Nanobody designs against a bacterial two-component transcriptional regulator of the winged helix family

Target sequence: MVDAGDLVIDLGAATVTRAGERVHLTPREWGVLQMLVAHRGRLVTQRQLLQTVWGPAYTEETQYLRVYMGQLRRKLETDPAHPRHLITEAGRGYRFEVPAAGERPSEDR

Starting nanobody, numbered sequentially along the chain: QVQLVETGGGLVQPGGSLRLSCTASGFIVRFLSMTWYRQAPGKQRELVAVINALDDRTNYTDSVRGRFTISRDNTKNMVYLQMNSLKPEDTAVYYCNVYGTDSWGQGTQVTVSS

Here is the predicted structure of the unmutated complex.
């Protein structure tokens, strides 16, 4: 279970809530999201996402990822144009964060 | 925490059958391409079977095609390998994994011997 305040993701239960309301994800959206969440804080490459979520023959179809990331951001981000969780690592892949930006300072600094 | 645990191996006579199970935790097997690999003593690990995410299309290495069947149970979050008409050359440690990842469990030993 990942709890990022407004966004709660339970991979075991296959549920996502945003601001307390259940969000429907398509099967492919789930595949992408869970790969990123399972590796949260770390880069998941475009090739790894394609092969794992679409199948081993998919190595170069990066436009699919861009479409699905846009869909996920519209459903899960407060502001899809300025994502806090679903981060692009330009030319490399994507990463899921429980963000510091917009989060209350955990204080310490 | 992603974990994959293989079970169901054992000793069986040629021509026999076994069903291997893979229990997944920390992710949902339905939405990812899942695999079985095997490694015989002194050999490299080889891909045995793949089940694609979502559409459940399957593929097999030639030596097992028609004898082995990969499947999954989405309600139990498990992947299976049904192994029929077993031969001595199927003797190996069998591993379950998510396609394209480098996280391996302990595997389960299958020994086919008269």

All structures and binding effects described here were predicted by computation, and none was measured at the bench.

The first variant was F31→W/Y99→W. In the binder's CDR1, F31 had packed on target P27, W30 and Q34, while Y99 in CDR3 lay against target Q51 and P56 and hydrogen-bonded through its backbone to target T52. The variant underperformed the starting design in silico. It had no reliable pose, and the larger indole rings may have been too bulky at one or both sites. The starting design remained the incumbent, the best so far.

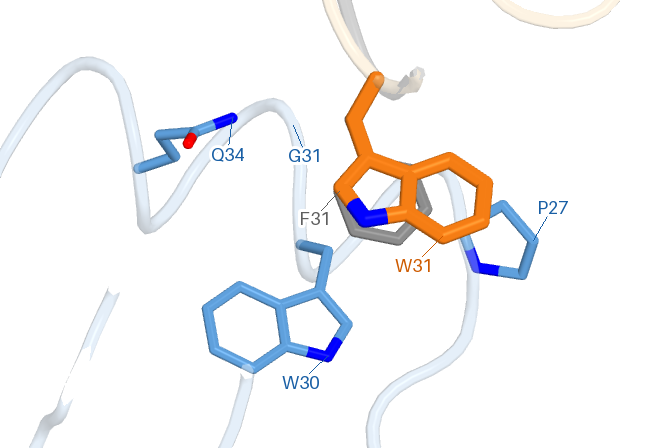
Binder F31→W beside target P27, W30, G31 and Q34, with the old side chain gray, the new one orange and target residues blue. The close-ups each come from a single predicted structure, whose polar contacts are dashed; the text counts only contacts that most of the models share.

L32→Q/S33→N/N52→D altered CDR1 and CDR2. Binder L32 had rested on target G31, Q34, M35 and T52, binder S33 had hydrogen-bonded to the backbone of target T52, and binder N52 had grazed target W54, G55 and P56. Predicted binding was reduced, and the complex could not be modelled with confidence. A polar glutamine plausibly suited the surface around target M35 less well than leucine, though the other mutations could have contributed.

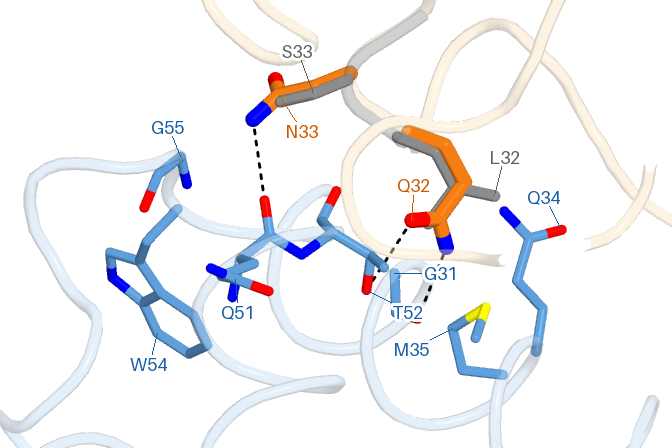
Binder L32→Q/S33→N with target G31, Q34, M35, Q51, T52, W54 and G55.

V50→F/A53→L enlarged two peripheral CDR2 residues. Binder V50 had only brushed target P56, and binder A53 had lightly touched target R28, T52 and V53. This pair underperformed the incumbent in silico. No dependable pose emerged, so crowding by the added bulk was only a guess.

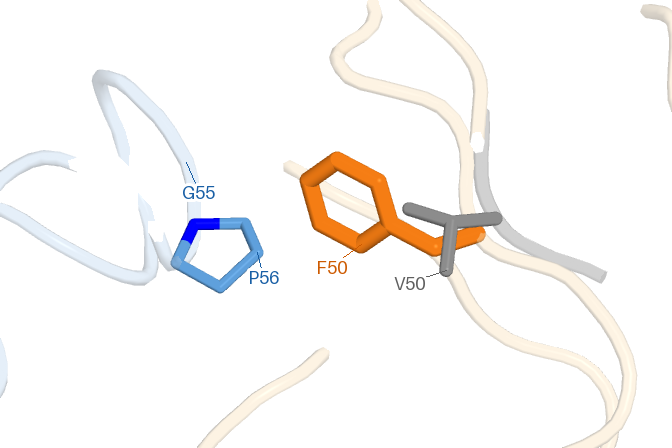
Binder V50→F near target G55 and P56.

Next came I28→T/V50→D/Y99→F. Binder I28, in CDR1, had packed on target L11, A14, W30 and Q34, with a backbone hydrogen bond to that glutamine, while binder V50 and Y99 both met target P56. Predicted binding fell. Binder T28 kept the bond but lost the packing, and binder F99 stayed on target Q51 and P56 without the bond to target T52. Binder D50 now pressed on target P56, and binder N52 and V98 gained contacts. Desolvating a carboxylate against a nonpolar proline may have outweighed those gains.

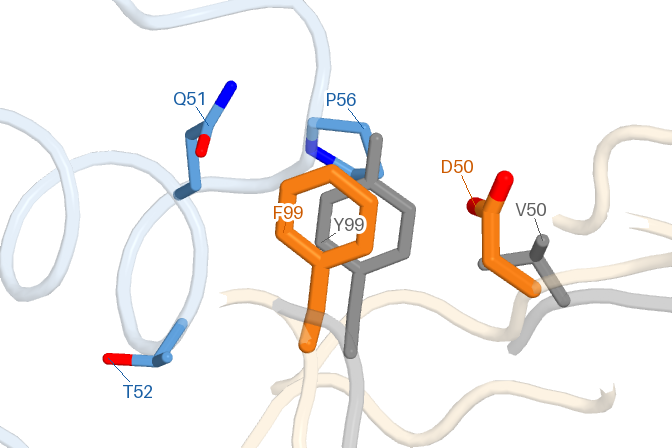
Binder Y99→F/V50→D with target Q51, T52 and P56.

F31→G/Y99→F removed the binder ring lying on target P27, W30 and Q34, along with the hydroxyl of the tyrosine beside target Q51 and P56. The variant underperformed by a wide margin in silico and had no trustworthy pose. Glycine offers no side chain for packing and loosens a loop, making it the likelier cause, although it was not tested alone.

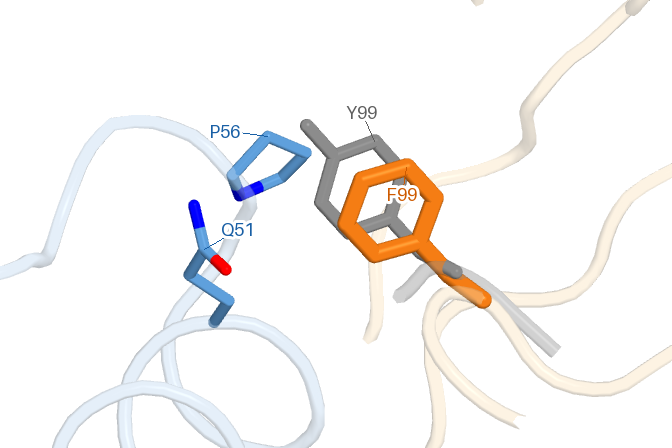
Binder Y99→F beside target Q51 and P56.

I28→N/L54→W/G100→H touched every CDR. Binder I28 had covered the patch around target L11 and W30, binder L54 had packed on target P27 and R28, and binder G100 had skimmed target Q48. Predicted binding was reduced. Binder N28 traded its packing for a hydrogen bond to the backbone of target G12. Binder W54 kept the leucine's partners and bonded to the backbone of target V53, and the backbone of binder H100 bonded to target Q48. The new bonds may have gained little over bonding to water, but the contacts did not settle the cause.

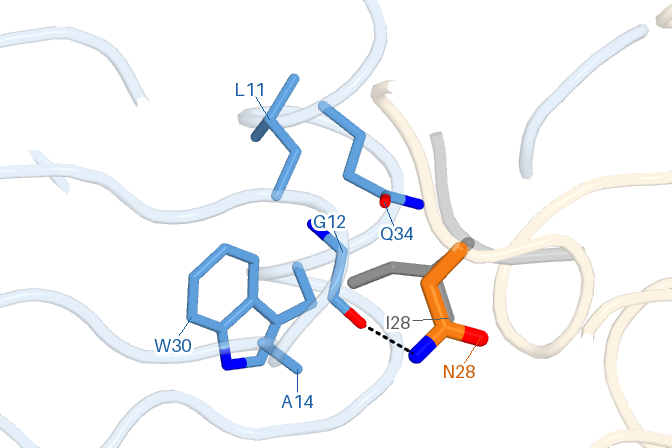
Binder I28→N among target L11, G12, A14, W30 and Q34.

In L32→Y/A53→G/L54→F, aromatics replaced the binder leucines that had sat on target M35 and T52 and on target P27 and R28, and binder A53 lost the methyl group near target V53. Predicted binding dropped sharply, leaving no credible pose. Since binder position 54 had held a tryptophan without losing the pose, a tyrosine too large for the helical surface facing position 32 was the stronger suspect.

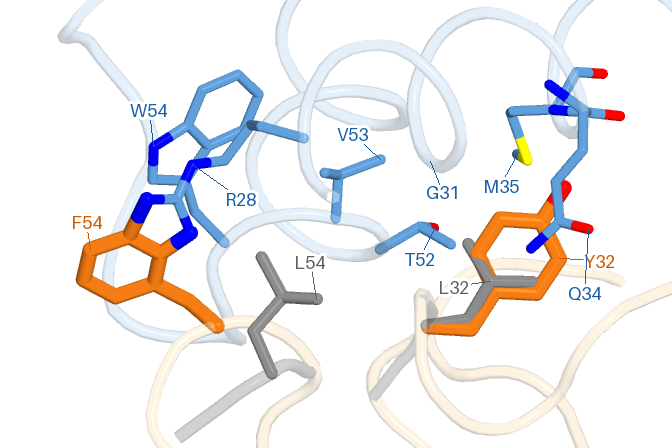
Binder L32→Y/L54→F with target R28, G31, Q34, M35, T52, V53 and W54.

L32→R/L54→P/Y99→L replaced the binder side chains that packed on target M35, R28 and P56, respectively, and on their neighbors. It greatly underperformed the incumbent in silico, and its placement on the target was uncertain. A charge against methionine, a proline constraining CDR2 and the loss of a flat ring could each have been responsible.

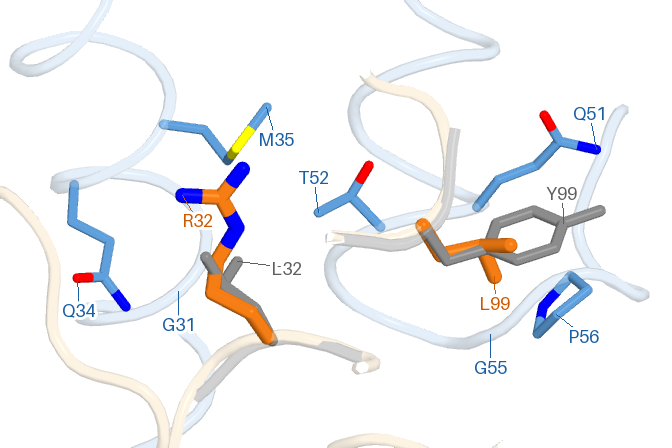
Binder L32→R/Y99→L, laid onto the earlier design's pose, with target G31, Q34, M35, Q51, T52, G55 and P56.

L32→V/Y99→R shortened the binder leucine on target G31, Q34, M35 and T52 and replaced the tyrosine on target Q51 and P56. Predicted binding was much reduced, again without a reliable pose. Valine preserved the hydrophobic character, so exchanging a ring for a flexible, charged arginine seemed the more disruptive mutation.

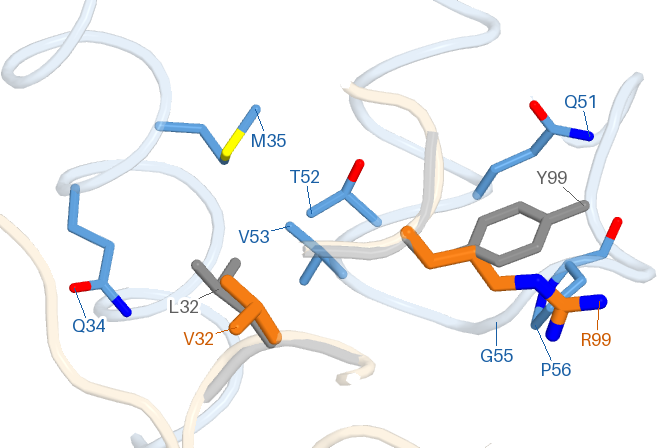
Binder L32→V/Y99→R, laid onto the earlier design's pose, with target Q34, M35, Q51, T52, V53, G55 and P56.

The next variant was S33→A/A53→I/V98→A. Binder S33 had hydrogen-bonded to target T52 through both backbone and side chain, whereas binder A53 and V98 had only grazed that residue. Predicted binding was essentially unchanged, and the mutations were not kept. Binder A33 retained the backbone bond and packed on target T52, binder I53 packed on target R28 and V53, and binder G100 and T101 picked up contacts with target Q48 and M35. The added contacts may have offset the lost serine hydroxyl.

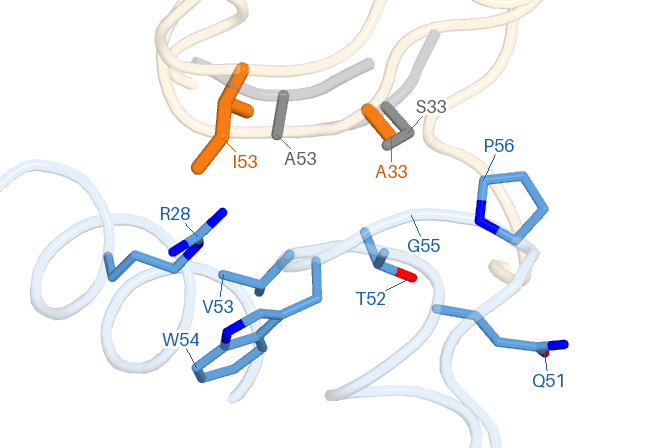
Binder S33→A/A53→I with target R28, Q51, T52, V53, W54, G55 and P56.

L54→T/G100→H changed the binder leucine on target P27 and R28 and the glycine near target Q48. It roughly matched the incumbent in silico and did not replace it. Binder T54 hydrogen-bonded to target R28 instead of packing, while binder H100 packed on target Q48 and Q51 and bonded to the latter. Either both mutations were nearly neutral or their effects cancelled.

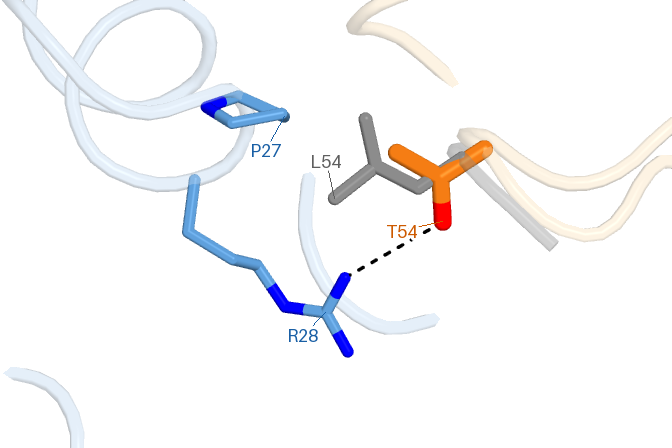
Binder L54→T beside target P27 and R28.

R30→T/A53→H/Y99→L followed. Binder R30, in CDR1, had made slight contact with target P27, as had binder A53 with target R28, T52 and V53, while binder Y99 had packed on target Q51 and P56. The variant heavily underperformed in silico and yielded no convincing pose. Losing the tyrosine ring was a plausible cause, though a histidine close to target R28 might also have fitted poorly.

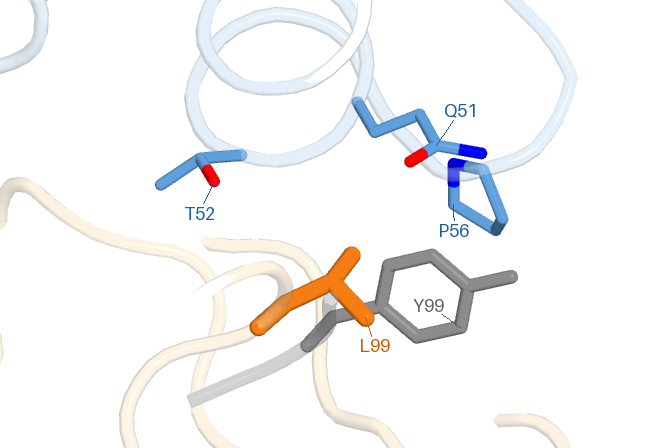
Binder Y99→L near target Q51, T52 and P56.

F27→L/I28→T changed adjacent CDR1 residues. Binder F27 had scarcely reached target Q34, and binder I28 had packed on target L11, A14, W30 and Q34. This variant outperformed the starting design in silico and became the incumbent. Binder L27 packed on target Q34. Binder T28 kept its backbone bond to that glutamine and added a hydrogen bond to the backbone of target L11, and binder F31 reached target A14. The smaller pair perhaps let the loop seat better. Because I28→T had also appeared in a losing variant, its value could not be separated from its companions.

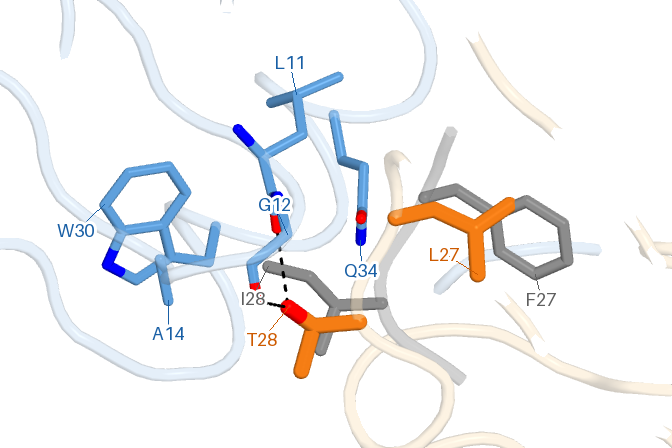
Binder I28→T/F27→L with target L11, G12, A14, W30 and Q34.

G26→P/F31→Y/L32→V was built on that design. Binder G26 had brushed target L11 and G12, binder F31 had lain on target A14, P27 and W30, and binder L32 on target Q34, M35 and T52. Predicted binding improved, and all three mutations were carried forward. Binder P26 packed on target L11 and A38, binder Y31 on target P27 and W30, and binder V32 on target M35 and T52. Framework residue Q1 of the binder gained a backbone hydrogen bond to target A38, while the side chains of binder T28 and S33 lost their bonds. Proline may have stiffened CDR1 while adding nonpolar contact. Valine's acceptance here also pointed toward arginine as the problem in L32→V/Y99→R.

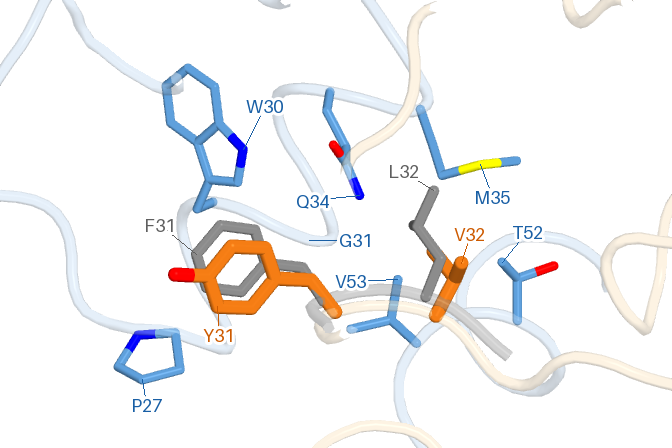
Binder F31→Y/L32→V with target P27, W30, G31, Q34, M35, T52 and V53.

S33→N/T101→L came next. Binder S33 now held target T52 only through its backbone, and binder T101, in CDR3, had lightly touched target M35 and T52. The variant outperformed the incumbent in silico and took its place. Binder N33 kept the backbone bond and added hydrogen bonds to the backbones of target T52 and V53. Binder L101 stayed peripheral, binder V98 packed on target T52, and binder Y99 lost its bond to that residue. The longer amide probably reached carbonyls at the end of a target helix. The mutations were not separated, however, and S33→N had earlier failed alongside L32→Q/N52→D.

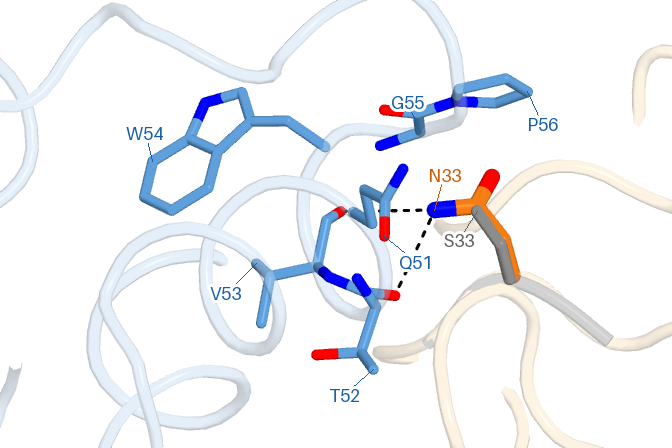
Binder S33→N with target Q51, T52, V53, W54, G55 and P56.

L27→F/Y99→M/G100→N replaced binder L27, packed on target Q34 and M35, binder Y99, on target Q51 and P56, and binder G100, loosely touching target Q48, Q51 and T52. Predicted binding was greatly reduced. Binder F27 and M99 kept those packing partners, M99 regained the backbone bond to target T52, and binder N100 bonded to target Q48 and Q51. However, binder Q1 lost its bond to target A38, and the side chain of binder N33 switched from the backbones of target T52 and V53 to that of target Q51. The new residues may have shifted the binder off its better-placed bonds.

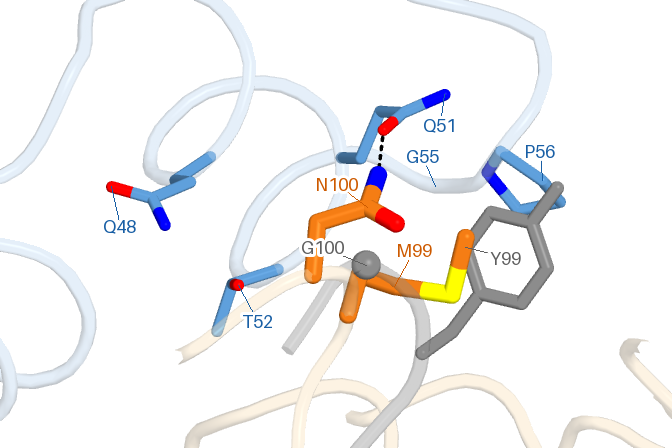
Binder Y99→M/G100→N with target Q48, Q51, T52, G55 and P56.

T28→A/G100→H trimmed the binder threonine whose backbone bonded to target Q34 and enlarged the glycine near target Q48, Q51 and T52. It fell far short of the incumbent in silico. Binder A28 kept the bond, binder H100 packed on target R47, Q48 and Q51, and binder N33 gained a bond to the backbone of target Q51. These contacts did not explain the decline. Histidine had been tolerated in L54→T/G100→H, so either the threonine mattered for loop shape or this design had less room at position 100.

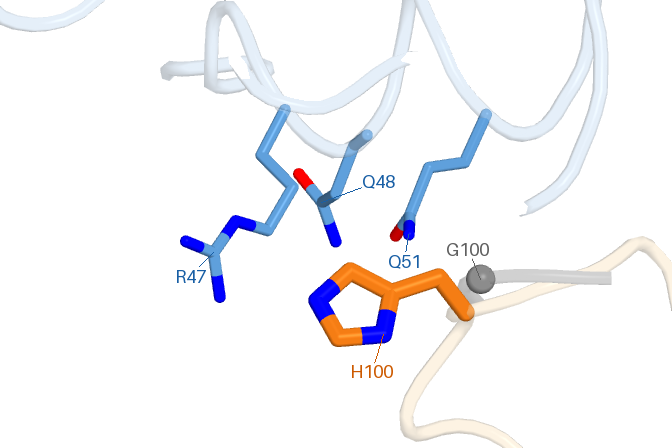
Binder G100→H against target R47, Q48 and Q51.

The best design overall carried G26→P/F27→L/I28→T/F31→Y/L32→V/S33→N/T101→L. It far outperformed the starting nanobody in silico, with a confidently predicted interface.

Final sequence: QVQLVETGGGLVQPGGSLRLSCTASPLTVRYVNMTWYRQAPGKQRELVAVINALDDRTNYTDSVRGRFTISRDNTKNMVYLQMNSLKPEDTAVYYCNVYGLDSWGQGTQVTVSS

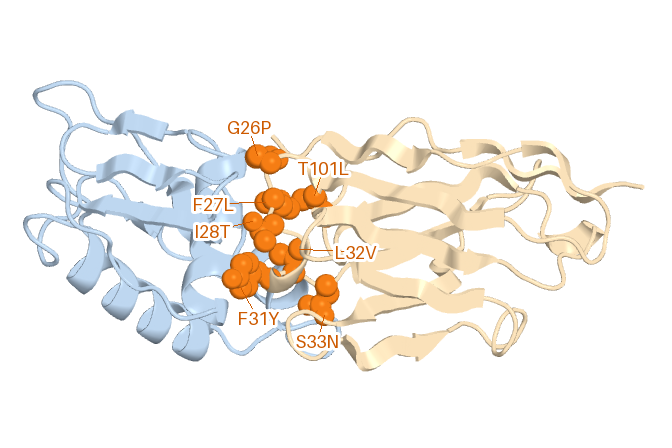
The whole final complex, with the target pale blue, the binder pale orange and side chains that differ from the start shown as orange spheres.

The predictions favored a binder whose CDR1 fitted closely along the target helix running from P27 to A38. That meant proline at binder position 26 against target L11 and A38, leucine at 27 on target Q34 and M35, and threonine at 28 with its backbone bonded to target Q34. It also meant phenylalanine or tyrosine at binder position 31 over target P27 and W30, a compact aliphatic residue at 32 on target M35 and T52, and asparagine at 33 bonding to the backbones of target T52 and V53. Around this core, binder Q1 bonded to target A38, binder L54 covered target P27 and R28, binder V98 met target T52, and binder Y99 lay on target Q51 and P56.

The predictions disfavored every variant that replaced binder Y99, put glycine or tryptophan at binder position 31, or put a polar, charged or aromatic residue at 32. Enlarging binder G100 added contacts but never came with better predicted binding. Because every variant combined mutations, these preferences remained inferences, and mutations from losing variants sometimes belonged to winning ones in different company.